# Designing a minibinder against 3-methyl-2-oxobutanoate hydroxymethyltransferase

Our target was 3-methyl-2-oxobutanoate hydroxymethyltransferase from Cytophagia.

Target sequence: MNKISKITAGLILTLGFLAAQAQVEVSEETKAQLPIKELFLGMKNNDSSLVRQAFVVGGRLETVAKNKEGVVSVKSTPLTQFFATIASSPSGSLDERLMGMDIKIDGDMATAWTPYEFFYNGQFSHRGVNAFQLVKINDHWKIWSIIDTRRK

Starting binder sequence: NEEEQSDRAKAELRADIEEVYQRLLRAIEAFENGDEESPDALTEEEIEALAQKFYNMQHLLEYLFGEPFFQ

Modelled complex:
């Protein structure tokens, strides 16, 4: 092989490697969605470890509720209770399907607005919206808080 | 329709919880009577695990539907 052919082969391999590296690049919006996907995949698979991974330590899970008299309140669910409930639920019973996702990122903070429908054992249970607050800590996006609504 | 499905989903979850609850009650009775030959017999550790499962599933009902298991 002459000098030009050796240089050309080396350059082709280098460019191929760089192109492969560029093709692996993932948008920040896709990265910020990862903990949201981990949450619902973990719920569907009864995988409480995957769900725990999606949250920061001390994260919040809350629901806006309304009683029969129309009085609004906020119910907070301890995450340890949530994780245990997922692990004890019937296999494959917890299916939250997102009907949309509106995500906005500013540096290491994001919000996500996700309309959803929930199915228990394939039966429609309720619908609503999740409002997520996300933070990027140690190069990983985590759920800081969720507050949701519920309606039929 | 969706309202019918939601009612069925809640009824299904309540039935699942009831099954665990009745199993727990039978195991406790067998344990308290010392009836190790009962088909319902469980060890103390197994009873504790079943009680925890019942507790967690009650919270699933509250989480999904805002309802207690016991009225």
């Amino acid at each position: 092989m002459n000098k030009i052919s050796k240089i050309t082969a080396g350059l082709i391999l280098t460019l191929g490697f760089l192109a492969a590296q560029a093709q692996v690049e993932v948008s920040e919006e896709t990265k910020a969605q990862l903990p949201i996907k981990e949450l619902f995949l973990g719920m569907k698979n009864n995988d409480s470890s995957l769900v725990r991974q999606a949250f920061v330590v001390g994260g919040r899970l809350e629901t806006v509720a309304k009683n029969k008299e129309g009085v609004v309140s906020v119910k907070s669910t301890p995450l340890t209770q949530f994780f245990a409930t997922i692990a004890s639920s019937p296999s494959g019973s917890l299916d939250e399907r997102l009907m949309g996702m509106d995500i906005k990122i500013d540096g290491d903070m994001a919000t996500a607005w996700t309309p959803y429908e929930f199915f228990y054992n394939g039966q429609f249970s309720h619908r609503g919206v999740n409002a997520f607050q996300l933070v990027k800590i140690n190069d990983h996006w985590k759920i800081w808080s969720i507050i949701d609504t519920r309606r039929k | 329709n969706e309202e019918e499905q939601s009612d069925r989903a809640k009824a299904e979850l309540r039935a699942d919880i009831e099954e665990v609850y009745q199993r727990l009650l039978r195991a406790i009775e067998a344990f308290e009577n010392g009836d190790e030959e009962s088909p319902d017999a469980l060890t103390e550790e197994e009873i504790e695990a079943l009680a925890q499962k019942f507790y967690n599933m009650q919270h699933l009902l509250e989480y999904l539907f805002g309802e207690p298991f016991f009225q």

Every structure and every effect on binding here was computed rather than measured.

## Helix 1 and the target's strands

The first step made two changes in the binder's helix 1, K10→R and E12→S, and predicted affinity rose. Neither lysine nor arginine at position 10 had a steady partner. At position 12, glutamate had rested against target Y120 and N121, whereas serine stayed against Y120 and hydrogen-bonded to N121. Elsewhere, binder Y63 settled against target R150, and binder H59 lost its hydrogen bond to target Q81.

A short polar side chain may suit this spot, but we can't divide the credit between changes made together. Both were carried forward in the incumbent, our best design so far.

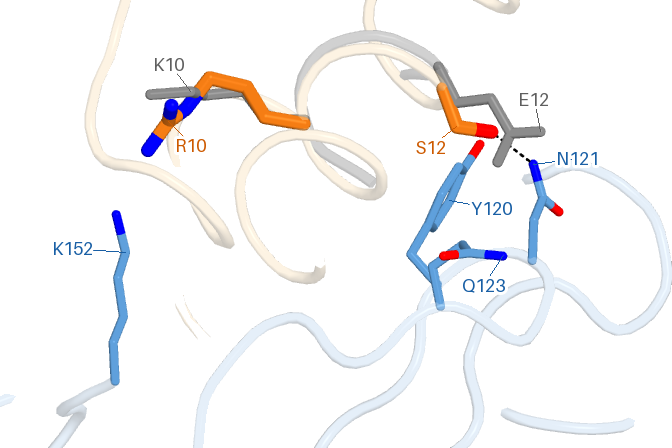
K10→R and E12→S, with old side chains in gray, new ones in orange, and target Y120, N121, Q123 and K152 in blue. Dashes in these pictures mark polar contacts in a single prediction; the description keeps to bonds found in a majority of the models.

Next came E2→V with D16→G, a pair expected to weaken the complex greatly. Binder E2 had lain against target F124 and formed a salt bridge with R127, while binder D16 had touched target P90 and hydrogen-bonded to Y120 and N121. The variant could not be placed reliably on the target. Neither new side chain can make those polar bonds, and glycine tends to loosen a helix, so either change could have been responsible.

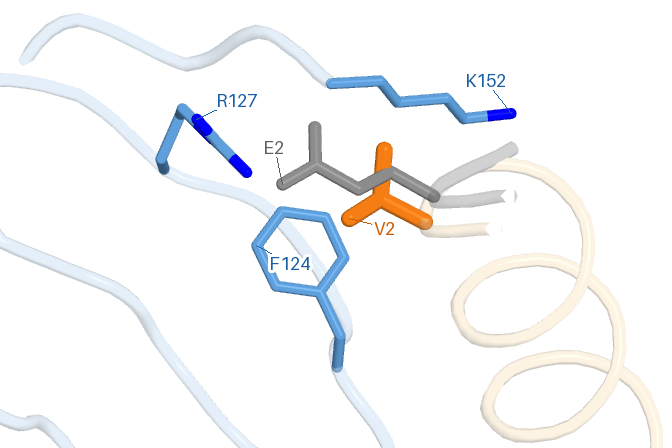
E2→V beside target F124, R127 and K152.

With S6→A, the binder was expected to bind about as tightly, and the incumbent kept its serine. Alanine gave up the hydrogen bond to the backbone of target S125 and the contact with K152. It still touched S125 and kept the backbone-to-backbone bond with target F124, which suggests that the hydroxyl added little.

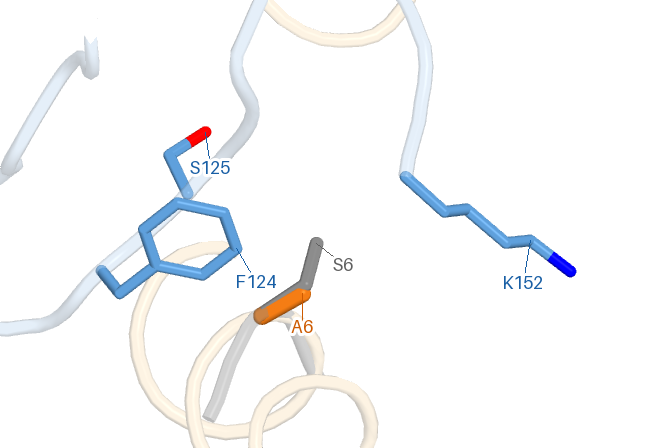
S6→A beside target F124, S125 and K152.

## Helix 2 near target F118 and S88

For L64→I, in helix 2, computed binding was essentially unaltered, so leucine stayed. Both isomers lay against target F118. Isoleucine added a backbone hydrogen bond to target R150, while binder S6 lost touch with target K152. Either aliphatic shape seemed an adequate partner for that aromatic ring.

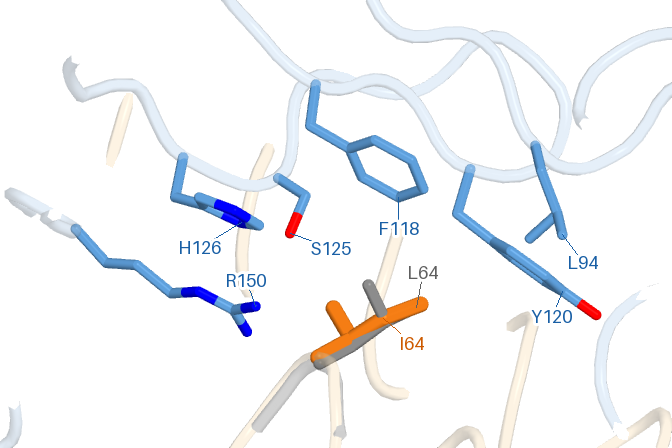
L64→I among target L94, F118, Y120 and R150.

Judged against the incumbent, N56→L diminished predicted binding. Asparagine had sat against target A84 and S88, with a hydrogen bond to S88 and a backbone one to T85. Leucine touched those same residues without the bonds, and binder Y63 lost its hold on target R150. We might infer that this patch of target helix rewards a polar partner over simple hydrophobic cover.

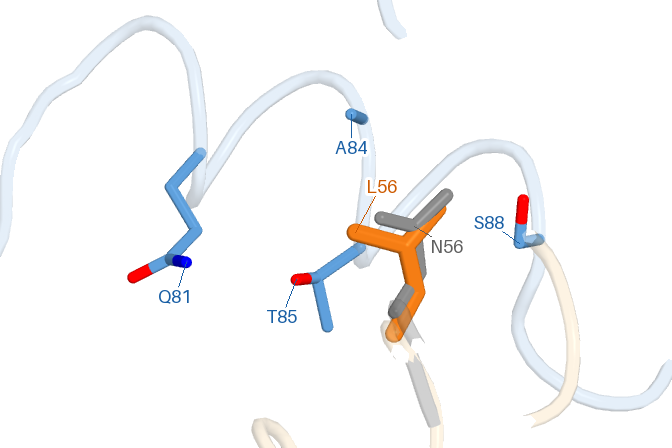
N56→L facing target Q81, A84, T85 and S88.

## Around target Y120, F124 and Q81

Together, L13→Y and H59→A appeared highly detrimental to modelled binding. Binder L13 had leaned on target Y120, and binder H59 on target Q81. No trustworthy arrangement emerged for the variant, so there were no new contacts to inspect. Tyrosine may have crowded one site, or alanine may have left the other uncovered.

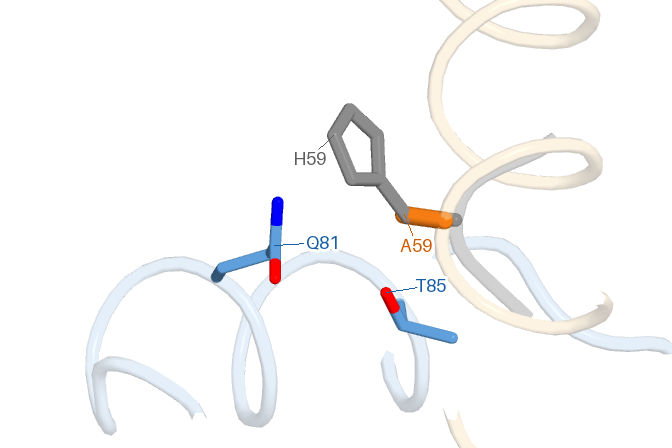
H59→A opposite target Q81 and T85.

In the case of Q5→Y, affinity was predicted to fall sharply. Tyrosine lay against target F124 just as glutamine had, but its neighbours fared differently. Binder S6 no longer nestled against target S125, binder R8 lost a hydrogen bond to target Q123, and binder E2 was no longer near the like-charged target E117. Perhaps the ring nudged this end of helix 1 out of position, at a cost that outweighed any relief from repulsion.

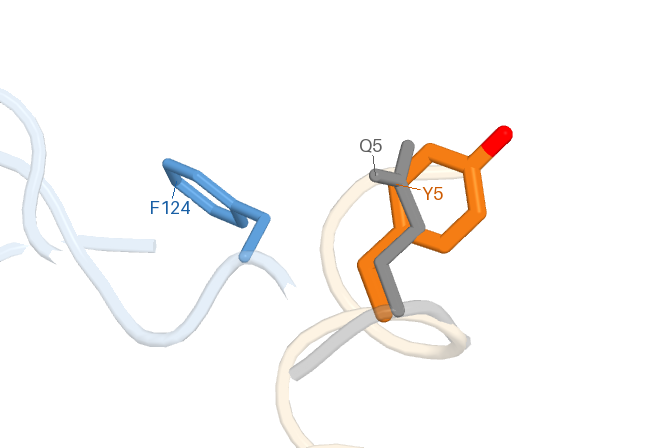
Q5→Y next to target F124.

Now take H59→F, which was expected to strengthen the complex. Histidine had reached only target Q81, whereas phenylalanine spanned T77, Q81 and T85. Although we call these residues polar, threonine has a methyl group and glutamine a stretch of methylenes, and a larger, nonpolar ring plausibly covered that carbon surface better. F59 joined R10 and S12 in the new incumbent.

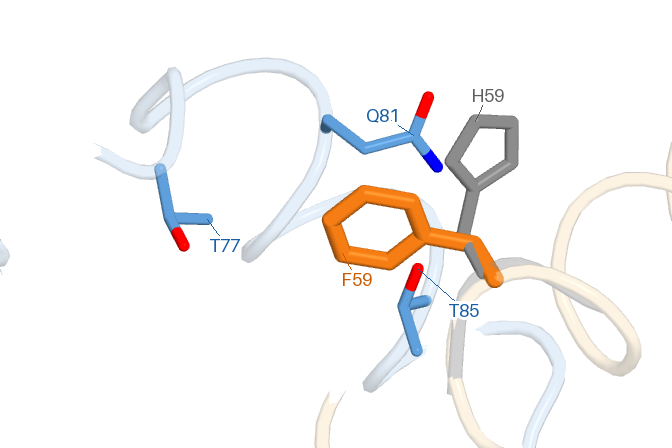
H59→F with target T77, Q81 and T85.

With Y55→K, the binder was expected to hold on about as tightly. Tyrosine had only grazed target Q81, and lysine found no lasting partner, as you might expect at the edge of an interface. Binder Q5 gained a hydrogen bond to the backbone of target F124, with no evident net benefit. The change was not kept.

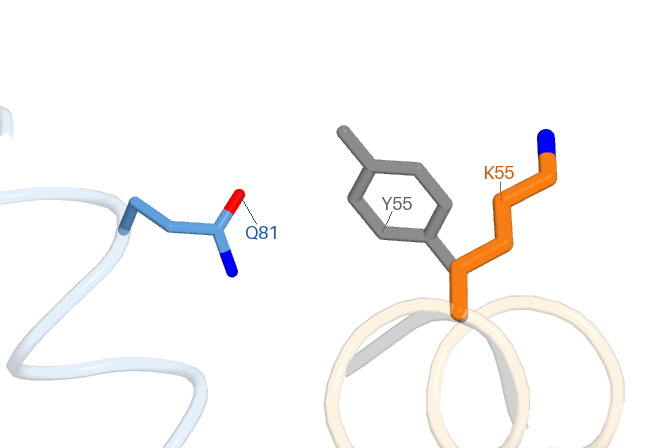
Y55→K near target Q81.

## Around target S88 and P90

For D16→E combined with Y55→K, the computation gave much weaker binding. Lysine merely brushed target Q81 and had been neutral alone, so suspicion fell on position 16. Glutamate preserved the hydrogen bonds to target Y120 and N121 but lost aspartate's contact with P90. Binder R8 and A9 also came away from target Q123, while binder L60 and L64 met target Y120. The charge was the same, but fitting in the extra methylene may have shifted the binder.

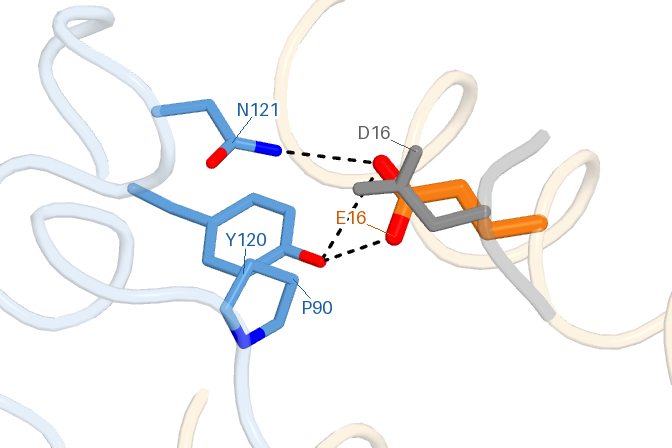
D16→E among target P90, Y120 and N121.

Set against the incumbent, Q5→M with K53→Y gave greatly diminished predicted binding. Binder Q5 had rested on target F124, and binder K53 had just skimmed target S88. The variant's position on the target was too uncertain to interpret, so contacts couldn't tell us which change mattered.

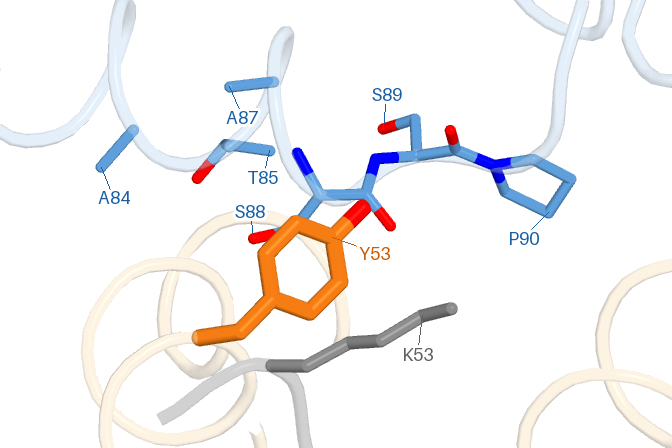
K53→Y, laid onto the earlier design's pose, near target A84, T85, S88 and P90.

The pairing of D16→L and L60→I appeared severely detrimental in the prediction. Again, no dependable binding geometry emerged. Leucine at 16 could not supply aspartate's side-chain hydrogen bonds to target Y120 and N121. Isoleucine at 60, branching closer to the backbone, might also have fitted poorly where leucine had met target T85 and L94. Neither explanation was tested alone.

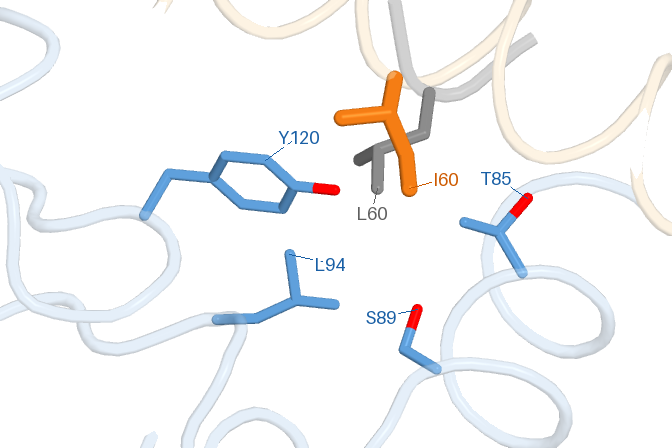
L60→I among target T85, S89, L94 and Y120.

When K53→S was made by itself, predicted affinity dropped steeply. Lysine had scarcely reached target S88 and serine had no steady contact, so the local picture didn't explain it. Farther off, binder R8 and A9 lost packing against target Q123, A9 left target S125, and binder L60 and L64 met target Y120. That resembled the rearrangement with D16→E and Y55→K. Serine favors helices less than lysine does, so an indirect effect on the binder's shape was one possibility.

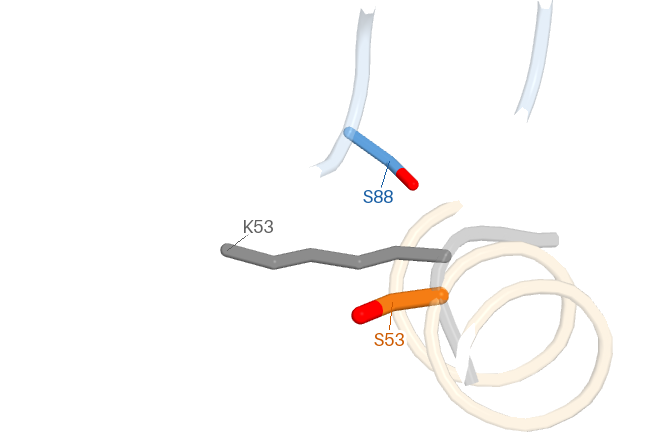
K53→S near target S88.

## Helix 1 along target Y120 to S125

Consider A9→Q, a change expected to weaken the complex considerably. Alanine had tucked against target Q123 and S125. Glutamine kept Q123, left S125 and reached Y120, hydrogen-bonding to its backbone. Other contacts appeared too, including a salt bridge from binder D7 to target K152. But binder S12 lost both target Y120 and N121, and binder R8 stopped packing against Q123. The longer side chain seemed to win its contacts at its neighbours' expense.

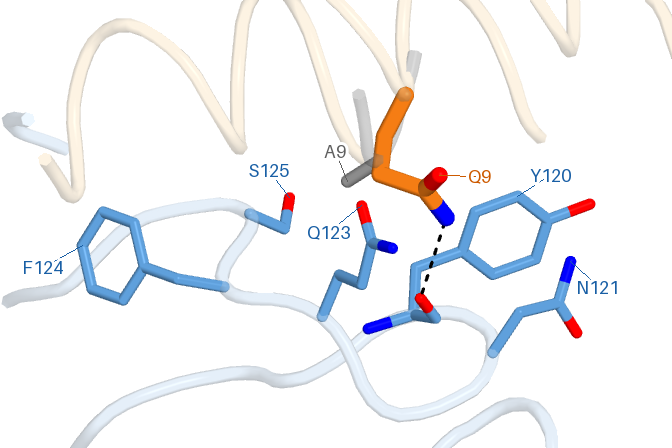
A9→Q beside target Y120, N121, Q123 and S125.

With Q5→F, the binder was expected to bind less tightly. The ring kept glutamine's contact with target F124, but binder S6 lost its packing against target S125, and binder R8 its hydrogen bond to target Q123. We saw those same losses with tyrosine, where the predicted penalty was larger. This pointed to the aromatic bulk they share as a likely part of the trouble.

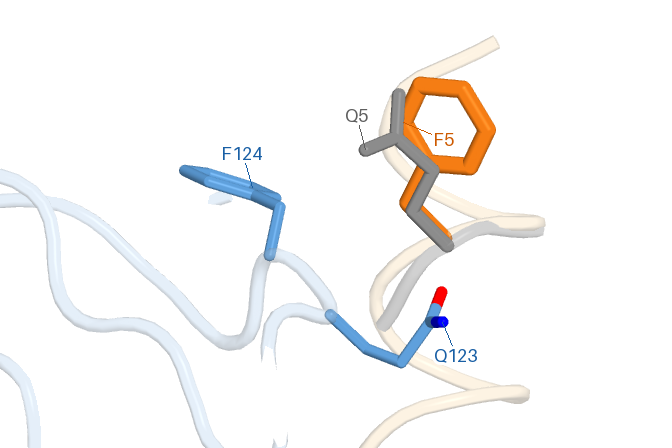
Q5→F next to target Q123 and F124.

## Helix 2 across target T85, L94 and F118

Binding computed for L13→I with N56→Y was far weaker. Isoleucine retained the contact with target Y120. Tyrosine kept target A84 and made a backbone hydrogen bond to T85, but lacked the bonds that the incumbent's asparagine made to Q81 and S88. Binder F59 also lost target T77 and T85. Disruption around position 56 would fit the earlier leucine result, though we can't clear L13→I of a share.

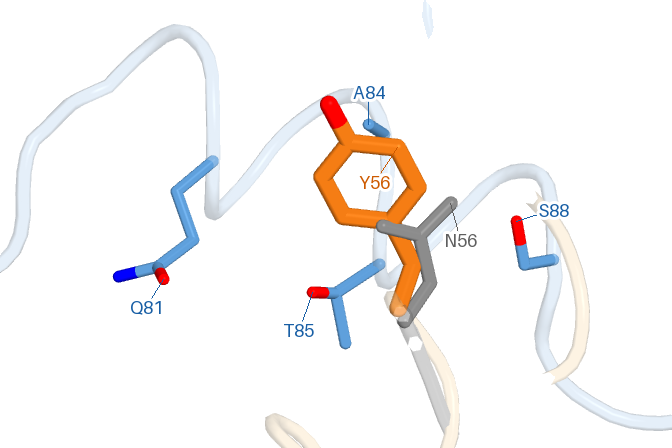
N56→Y facing target Q81, A84, T85 and S88.

Compared with the incumbent, F59→V reduced modelled binding. Valine touched only target Q81, giving up T77 and T85, and binder N56 lost its hydrogen bond to Q81. Being hydrophobic was apparently not enough here. Like histidine, valine seemed to lack phenylalanine's reach across the patch.

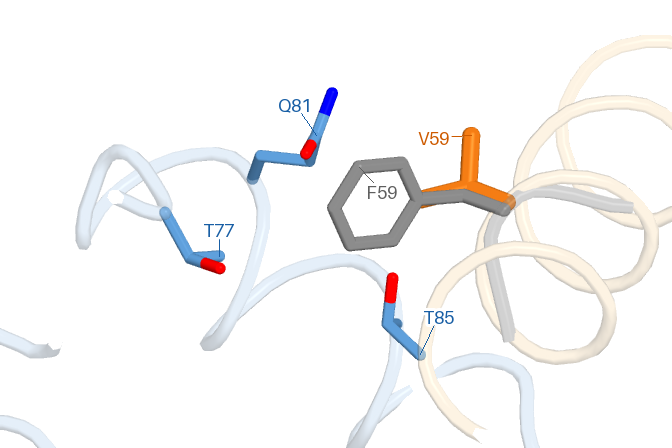
F59→V with target T77, Q81 and T85.

Made together, S6→T and L64→F appeared detrimental to predicted binding. Threonine kept the hydrogen bonds to the backbone of target F124 and S125 but no longer sat snugly against S125. Phenylalanine met target F118, as leucine had. New contacts from binder N56 to target T85 and binder M57 to target S88 did not compensate. Both positions had tolerated a replacement of equal or smaller size, so added bulk at either may have been the cause.

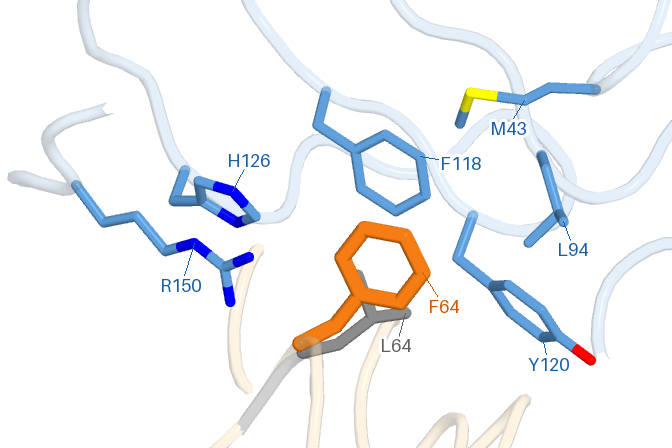
L64→F among target M43, L94, F118, Y120 and R150.

In the case of L60→F, affinity was predicted to decrease greatly, and the incumbent stood. Phenylalanine kept leucine's contacts with target T85 and L94 and added Y120, while binder N56 gained a backbone hydrogen bond to T85. However, binder F59 lost its contact with that threonine. The adjacent rings may have competed for room, although this hardly accounted for so large a fall.

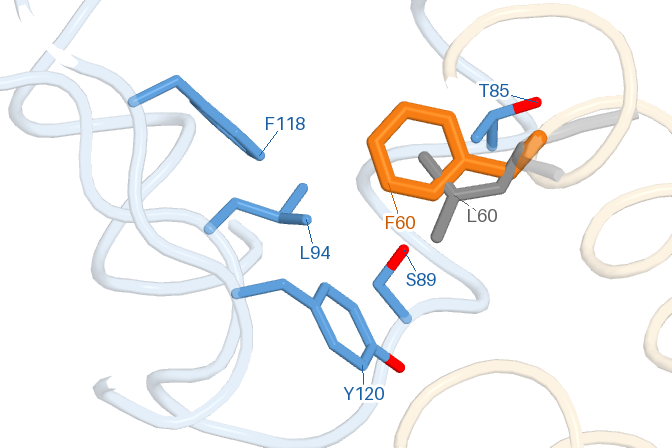
L60→F among target T85, L94, F118 and Y120.

## The whole interface

The best design overall carried K10→R, E12→S and H59→F. It was predicted to bind far better than the starting design, and its interface was modelled with confidence.

Final binder sequence: NEEEQSDRARASLRADIEEVYQRLLRAIEAFENGDEESPDALTEEEIEALAQKFYNMQFLLEYLFGEPFFQ

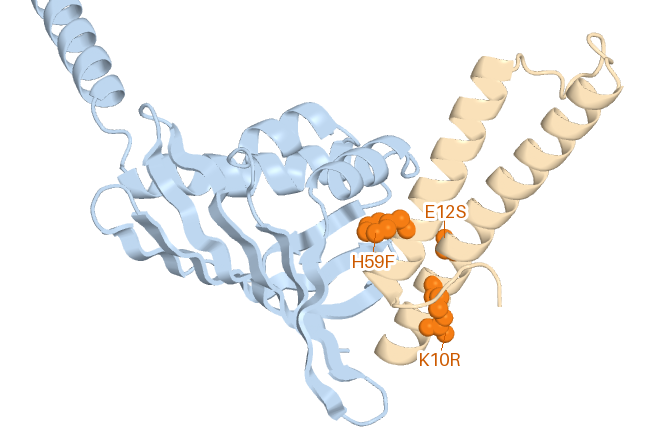
The whole final complex, with the target in pale blue, the binder in pale orange, and the side chains that differ from the start as orange spheres.

So what did this target want from a binder? Along helix 1, the predictions favored small side chains close to the target's Y120 to S125 stretch: serine or alanine at 6, alanine at 9, and serine at 12, which was only tested alongside arginine at 10. Glutamine at 5 did better than either aromatic tried. Aspartate at 16 linked target P90, Y120 and N121, and every variant replacing it did far worse, though each carried a second change. The best design also retained binder E2 against target R127 and binder L13 against target Y120.

Along helix 2, the predictions favored a hydrogen-bonding asparagine at 56, a phenylalanine at 59 spanning target T77, Q81 and T85, leucine at 60, and leucine or isoleucine at 64 against target F118. Lysine at 53 was worth keeping despite its slight contact, while position 55 accepted tyrosine or lysine. Binder M57 on target P90 and binder Y63 on target T77, F82 and R150 belonged to the interface too, but were never varied.

The predictions argued against extra bulk at binder positions 5, 9 and 60, against a hydrophobic replacement at 56, and against shortening 53 or 59. Above all, they favored side chains that made their own contacts while leaving those of their neighbours in place.